Client: This site mixes greasy, aromatic side chains with charged ones and polar backbone groups. How does a minibinder cover the first kind while satisfying the rest? The target is a bacterial TNFR-Cys domain-containing protein.

Target: MIAALLLLACGSAPSAGDVCTAERPCGWGQTCVAGSCVDTACATSAQCPIETFCLEGQCVDGCQQESDCGPGRTCDLLLQECVDAGCIDTQLDCGFREVCDTTTGTCYDAGEQYCRPCQQSVQCGEGNVCFQGYCGVDCNDSECPAGFDCLAFRNGQGQITSFQCVTYCWLYE

Starting binder: MKKEEIEEVLKKIVKMMKENFGFFVEVEIDEEGRNVILKIYKEEDGKLEEIPEDFLDEKNLERIREQLIKKKLL

Modelled complex:
Amino acid sequence: MIAALLLLACGSAPSAGDVCTAERPCGWGQTCVAGSCVDTACATSAQCPIETFCLEGQCVDGCQQESDCGPGRTCDLLLQECVDAGCIDTQLDCGFREVCDTTTGTCYDAGEQYCRPCQQSVQCGEGNVCFQGYCGVDCNDSECPAGFDCLAFRNGQGQITSFQCVTYCWLYE
Amino acid sequence: MKKEEIEEVLKKIVKMMKENFGFFVEVEIDEEGRNVILKIYKEEDGKLEEIPEDFLDEKNLERIREQLIKKKLL
């Protein structure tokens, strides 16, 4: 009814209740879809199934907001599509030694400075500690990748001397 | 993870830390049994030089367990 109705509308006034245009809207409880009046299915996207949203009284595929998508999915607002969310939390969503880029939803390798072998702290660079045969990575100003914890290291007097991302690297090699 | 699985993982790690690096490890489980704390120290000249407390949540324990199984250590 789409193209044929539009051609008919150019030549004559549409019938009430069957054909509609922006200038000839449907009656109460109906929405104009592709030139034809249909019953209104929704007033808000909450009334639509997951992975659909309310557009002009009808549930259509896609999304306008995150809650339109199911668990583990996010709304790509440019495409109005639900996509796999990817990661949002490094520790929960990424593999060992990975970091979540929340902009892209992808986990990436944090780099080879993590779990770098050592025998003494001087081998680990200024401010870093050799722990369990592997270098810590300073985390005073940054978060640790997945599987690492930012731990306070103390001297013999109990004073904190550094914060290091460490894990049991010898288990993962 | 079940309590028994957590205990197996912890026993193995503590043993390996002592055997491989000479560390002594004290294990504490919080009041609600949800978090594991490893207090790691080494006896050198009567002092402890670098004494982190490692807080192992369930996700980290699962990673460790998976790795132990992969290496056929568990």

Consultant: Each trial mutates the binder and is compared with the incumbent, the best design so far. All structures and outcomes here are predicted, not measured.

Client: Take Met17→Tyr, in helix 1. The methionine rests against the target's Tyr168 and Trp170.

Consultant: It ranks lower, with no reliable pose. A rigid ring may fit less well than flexible methionine.

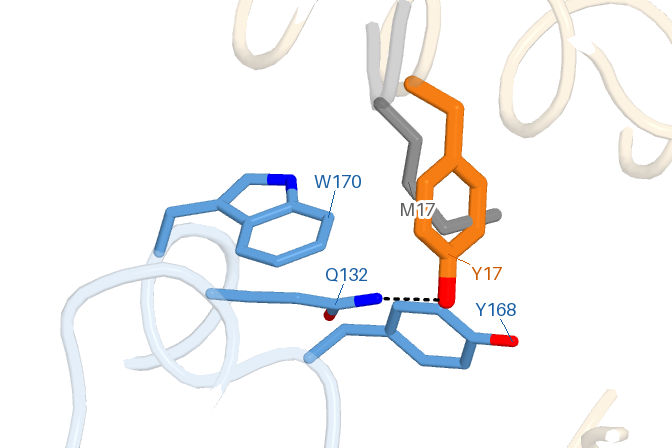
Met17→Tyr, with the old side chain gray, the new one orange, and target Gln132, Tyr168 and Trp170 blue. These views use one predicted model apiece and draw its polar contacts as dashes; the text counts only contacts that most of the models share.

Client: Asp54→Val? This strand 3 aspartate touches target Leu151 and hydrogen-bonds to Tyr168, but lies near the like-charged Asp149.

Consultant: The calculation strongly disfavors it, and its placement is uncertain. Removing a possible repulsion apparently doesn't repay losing the aspartate.

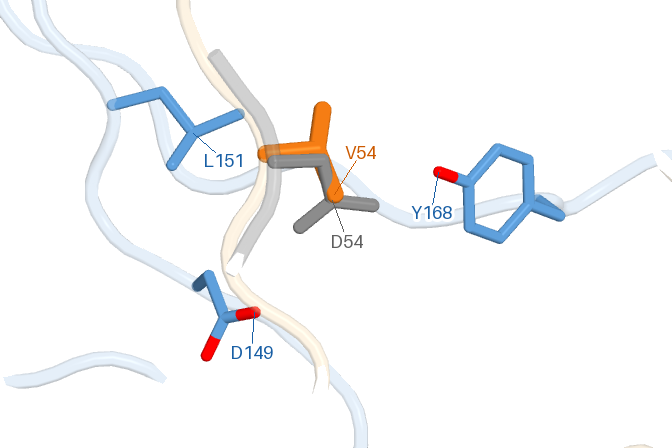
Asp54→Val, overlaid on the incumbent's pose, with target Asp149, Leu151 and Tyr168.

Client: What about Phe21→Glu, where the helix 1 ring meets target Gln132 and Trp170?

Consultant: It ranks far lower, without a dependable pose. A carboxylate is probably a poor substitute for a ring lying against tryptophan.

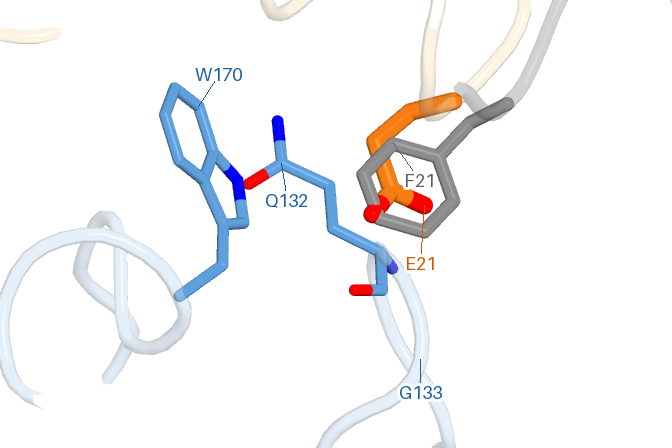
Phe21→Glu with target Gln132, Gly133 and Trp170.

Client: Glu49→Ala + Arg63→Phe + Lys71→Met? Glu49, in strand 3, has no steady partner. In helix 2, Arg63 hydrogen-bonds to the target backbone at Gln91 and Cys94, and Lys71 does so at Glu173.

Consultant: The set is far inferior by the score and cannot be placed confidently. Nonpolar side chains cannot donate those hydrogen bonds, which may matter, but no single mutation can be blamed.

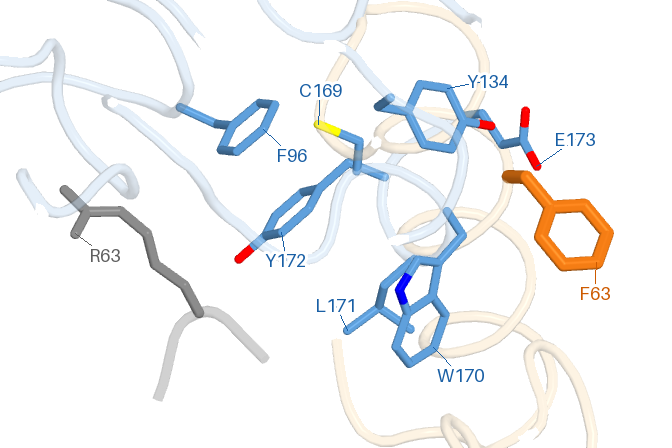
Arg63→Phe, overlaid on the incumbent's pose, with target residues including Trp170, Leu171 and Tyr172.

Client: And Glu50→Lys? This strand 3 glutamate makes no lasting target contact.

Consultant: It is predicted to destabilize the complex greatly. No trustworthy pose emerges. The charge reversal may be responsible, though the contacts don't show how.

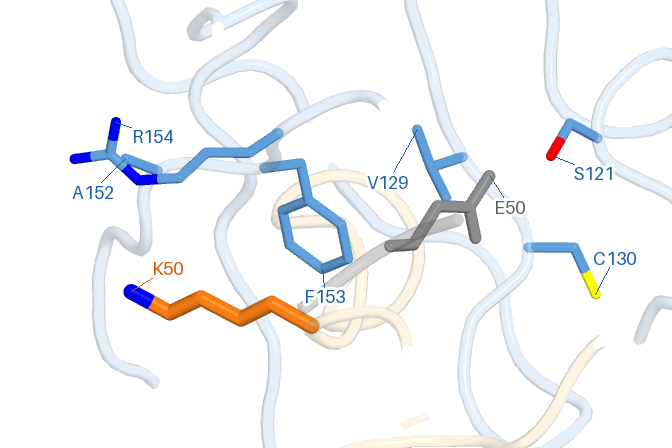
Glu50→Lys, overlaid on the incumbent's pose, with target residues including Ala152, Phe153 and Arg154.

Client: Consider Glu50→Lys + Asp54→Asn + Leu68→Trp. Besides those two strand positions, it changes a helix 2 leucine touching target Leu171.

Consultant: That ranks far lower, with its position unresolved. Lys50 does badly alone, so this says little about the other two.

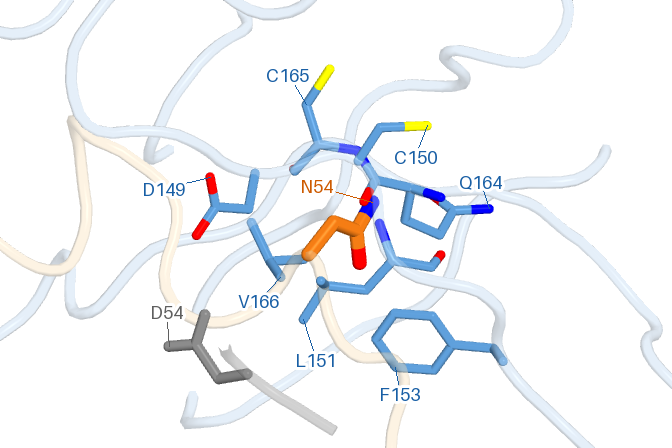
Asp54→Asn, overlaid on the incumbent's pose, with target residues including Asp149, Leu151 and Phe153.

Client: Leu68→Phe alone, at that contact with target Leu171?

Consultant: The calculation disfavors it. Phe68 still reaches Leu171, but binder Met17 loses target Trp170. The larger ring may disturb the neighboring packing.

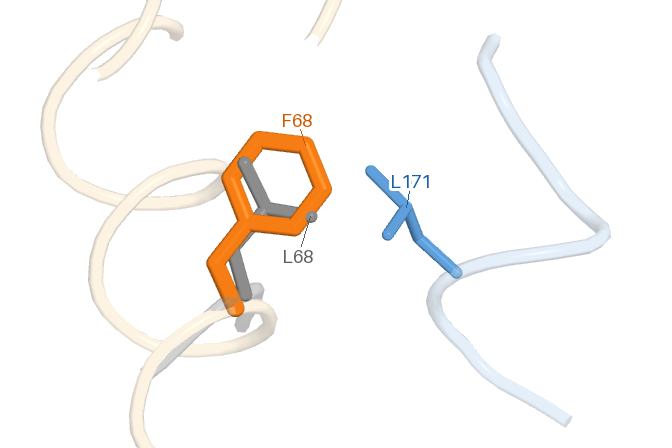
Leu68→Phe with target Leu171.

Client: Phe55→Trp? The strand 3 phenylalanine only grazes target Asp149.

Consultant: By the score it is far inferior, and no pose is convincing. So faint a contact doesn't explain that; perhaps the binder itself accommodates the bulk poorly.

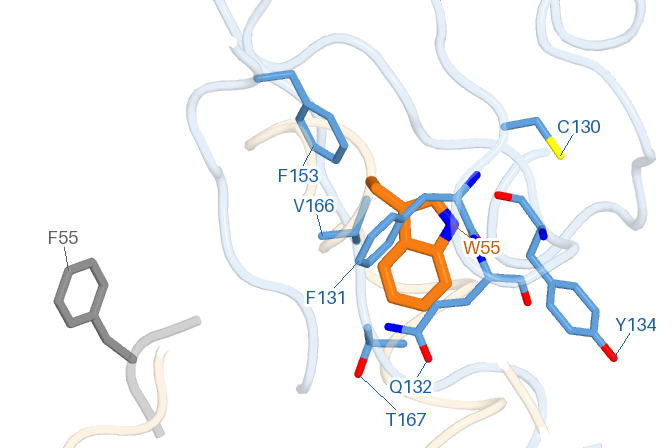
Phe55→Trp, overlaid on the incumbent's pose, with target residues including Phe131, Tyr134 and Phe153.

Client: How about Pro52→Ala, in strand 3? The proline nestles against target Phe131, Leu151 and Phe153.

Consultant: It ranks higher and becomes the incumbent. Ala52 keeps only Phe153, and binder Met17 loses target Trp170, but binder Ile51 gains a backbone-to-backbone hydrogen bond with target Arg154. Proline restricts backbone geometry, so removing it plausibly lets the two strands pair.

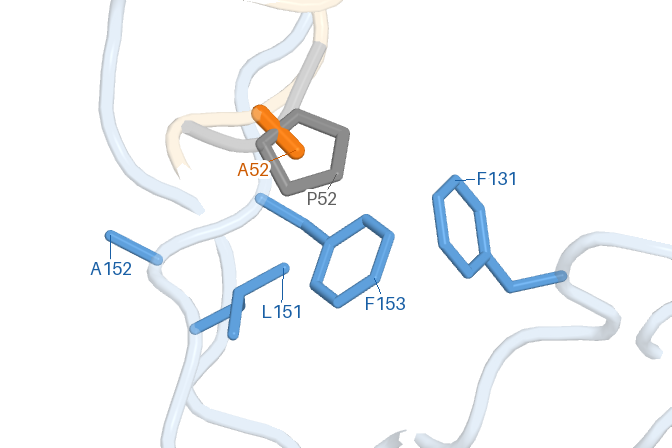
Pro52→Ala with target Phe131, Leu151, Ala152 and Phe153.

Client: Next door, Glu53→Phe? The glutamate just brushes target Leu151 and Ala152.

Consultant: The calculation favors it, so it is carried forward. Phe53 pairs its backbone with target Ala152 and lies against Ala152, Arg154 and Ile160. Binder Glu50 gains a salt bridge to Arg154, and binder Asp57 a backbone hydrogen bond to target Asp149. Better strand pairing seems to outweigh two losses: binder Asp54's bond to target Tyr168, and binder Ile64's contact with target Leu171.

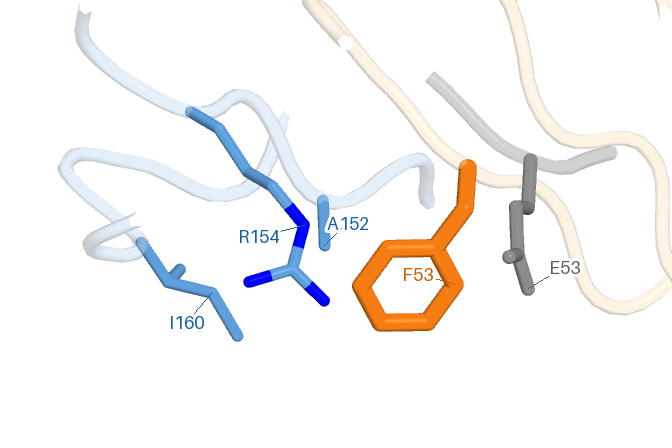
Glu53→Phe with target Ala152, Arg154 and Ile160.

Client: Ile51→Gln? Here the isoleucine's backbone bonds to target Arg154.

Consultant: It ranks far lower. That bond survives, but binder Phe53 leaves target Arg154 and Ile160, and binder Asp57 loses its bond to target Asp149. Beta-branched isoleucine suits strands and may keep this one in shape.

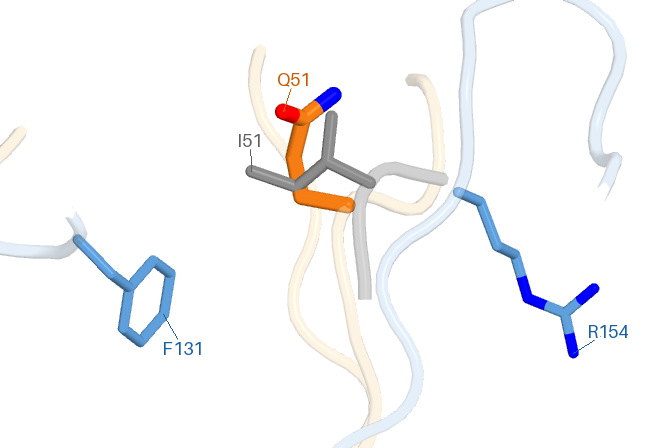
Ile51→Gln with target Phe131 and Arg154.

Client: What of Glu50→Gln, at the salt bridge with target Arg154?

Consultant: This is predicted to destabilize the complex. Gln50 still touches Arg154, but a neutral amide cannot form the salt bridge, which likely explains the drop.

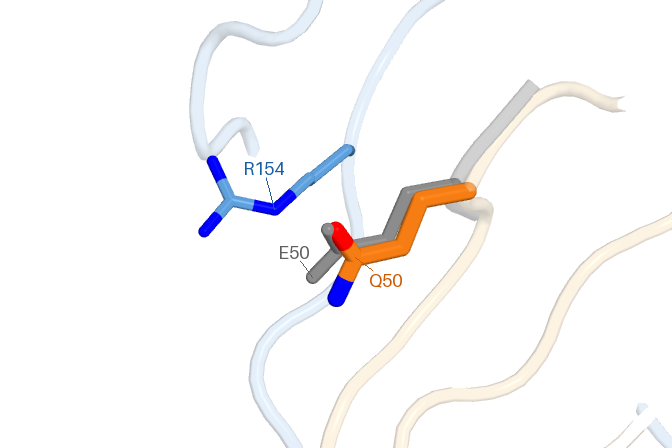
Glu50→Gln with target Arg154.

Client: Phe53→Glu + Ile64→Val + Gln67→Lys? Phe53 covers target Ala152, Arg154 and Ile160. The helix 2 residues, Ile64 and Gln67, touch target Tyr168 and Tyr172 respectively.

Consultant: The combination is inferior by the score. Glu53 keeps the backbone bond and trades ring packing for a salt bridge with Arg154. Val64 and Lys67 both add target Leu171, while binder Met17 loses Tyr168. Lost packing may be the cost, but the mutations' effects can't be separated.

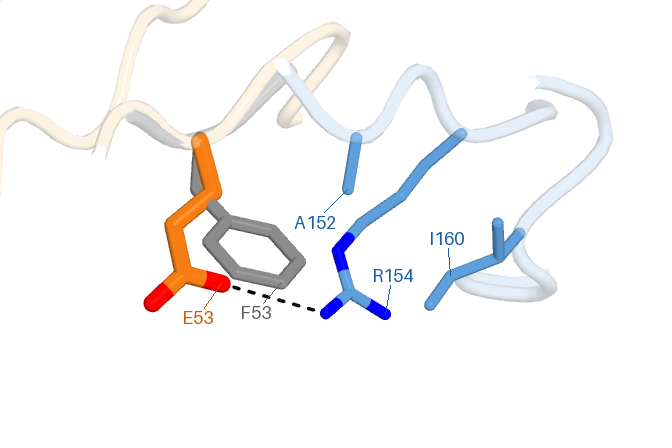
Phe53→Glu with target Ala152, Arg154 and Ile160.

Client: Glu50→Gln + Phe53→Asp + Ile64→Val? The first two residues both engage target Arg154, and the isoleucine meets target Tyr168.

Consultant: Together they are predicted to stabilize the complex, and all three enter the incumbent. Asp53 keeps the backbone bond to target Ala152 and takes over the Arg154 salt bridge. Gln50 stays against Arg154, Val64 stays against Tyr168, and binder Asp57 now touches target Gln91. Gln50 ranks lower alone, so it may be tolerable once another acid serves the arginine. No one mutation can take the credit.

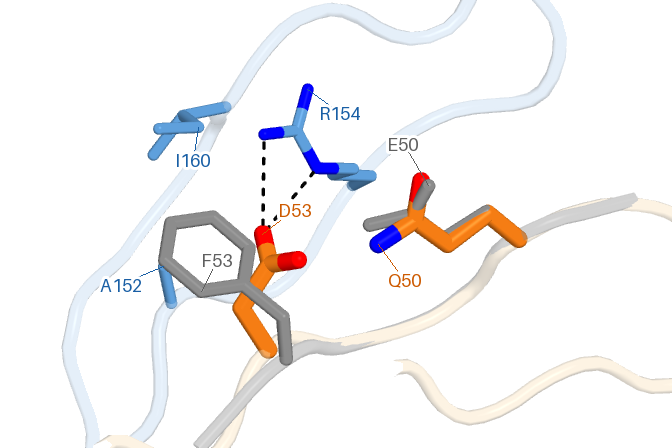
Phe53→Asp + Glu50→Gln with target Ala152, Arg154 and Ile160.

Client: Asp54→Asn? The aspartate now lies against target Leu151 and the like-charged Asp149.

Consultant: It is strongly disfavored by the calculation. Asn54 keeps Leu151, loses Asp149 and hydrogen-bonds to target Tyr168. That looks chemically reasonable, so the contacts don't explain the result.

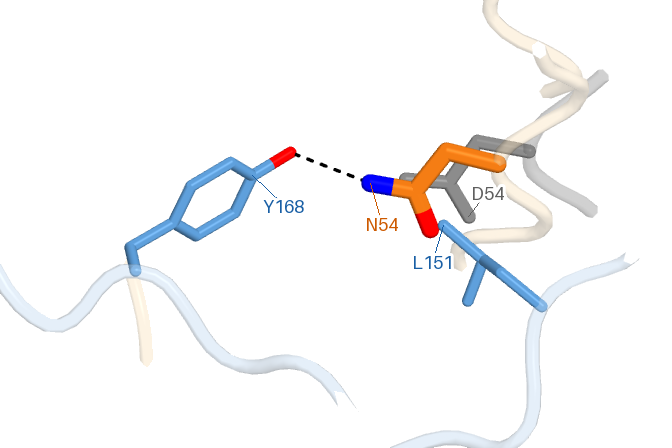
Asp54→Asn, with the incumbent overlaid on the new pose, beside target Leu151 and Tyr168.

Client: Which design is best overall?

Consultant: The one carrying Glu50→Gln + Pro52→Ala + Glu53→Asp + Ile64→Val relative to the start. It ranks far higher than the starting binder, and its interface is confidently predicted.

Final binder: MKKEEIEEVLKKIVKMMKENFGFFVEVEIDEEGRNVILKIYKEEDGKLEQIADDFLDEKNLERVREQLIKKKLL

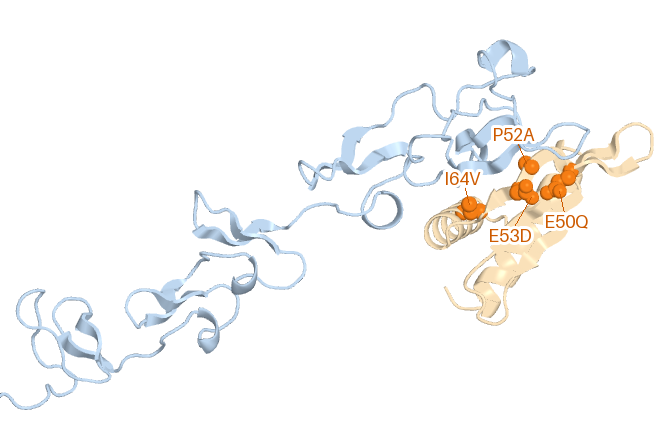
The final complex, with the target pale blue, the binder pale orange, and side chains that differ from the start as orange spheres.

Client: So what does this target want from a binder?

Consultant: The predictions favor a strand whose backbone, at positions 51 and 53, pairs with target Arg154 and Ala152. They prefer isoleucine at 51, alanine over proline at 52, and aspartate at 54 despite the nearby target acid. They also favor an acid facing Arg154, here Asp53 alongside Gln50, though a salt bridge alone doesn't guarantee a higher rank.

Around that strand, the modelled interface uses nonpolar Met17, Phe21, Val64 and Leu68 to cover target Tyr168, Trp170 and Leu171. Binder Asn60, Arg63 and Lys71 supply hydrogen bonds to the target backbone.

The calculations argue against bulkier rings at 17, 55 and 68, glutamate at 21, lysine at 50, glutamine at 51, and valine or asparagine at 54. Nonpolar replacements at 63 and 71 also look risky, though that evidence comes only from a combined trial.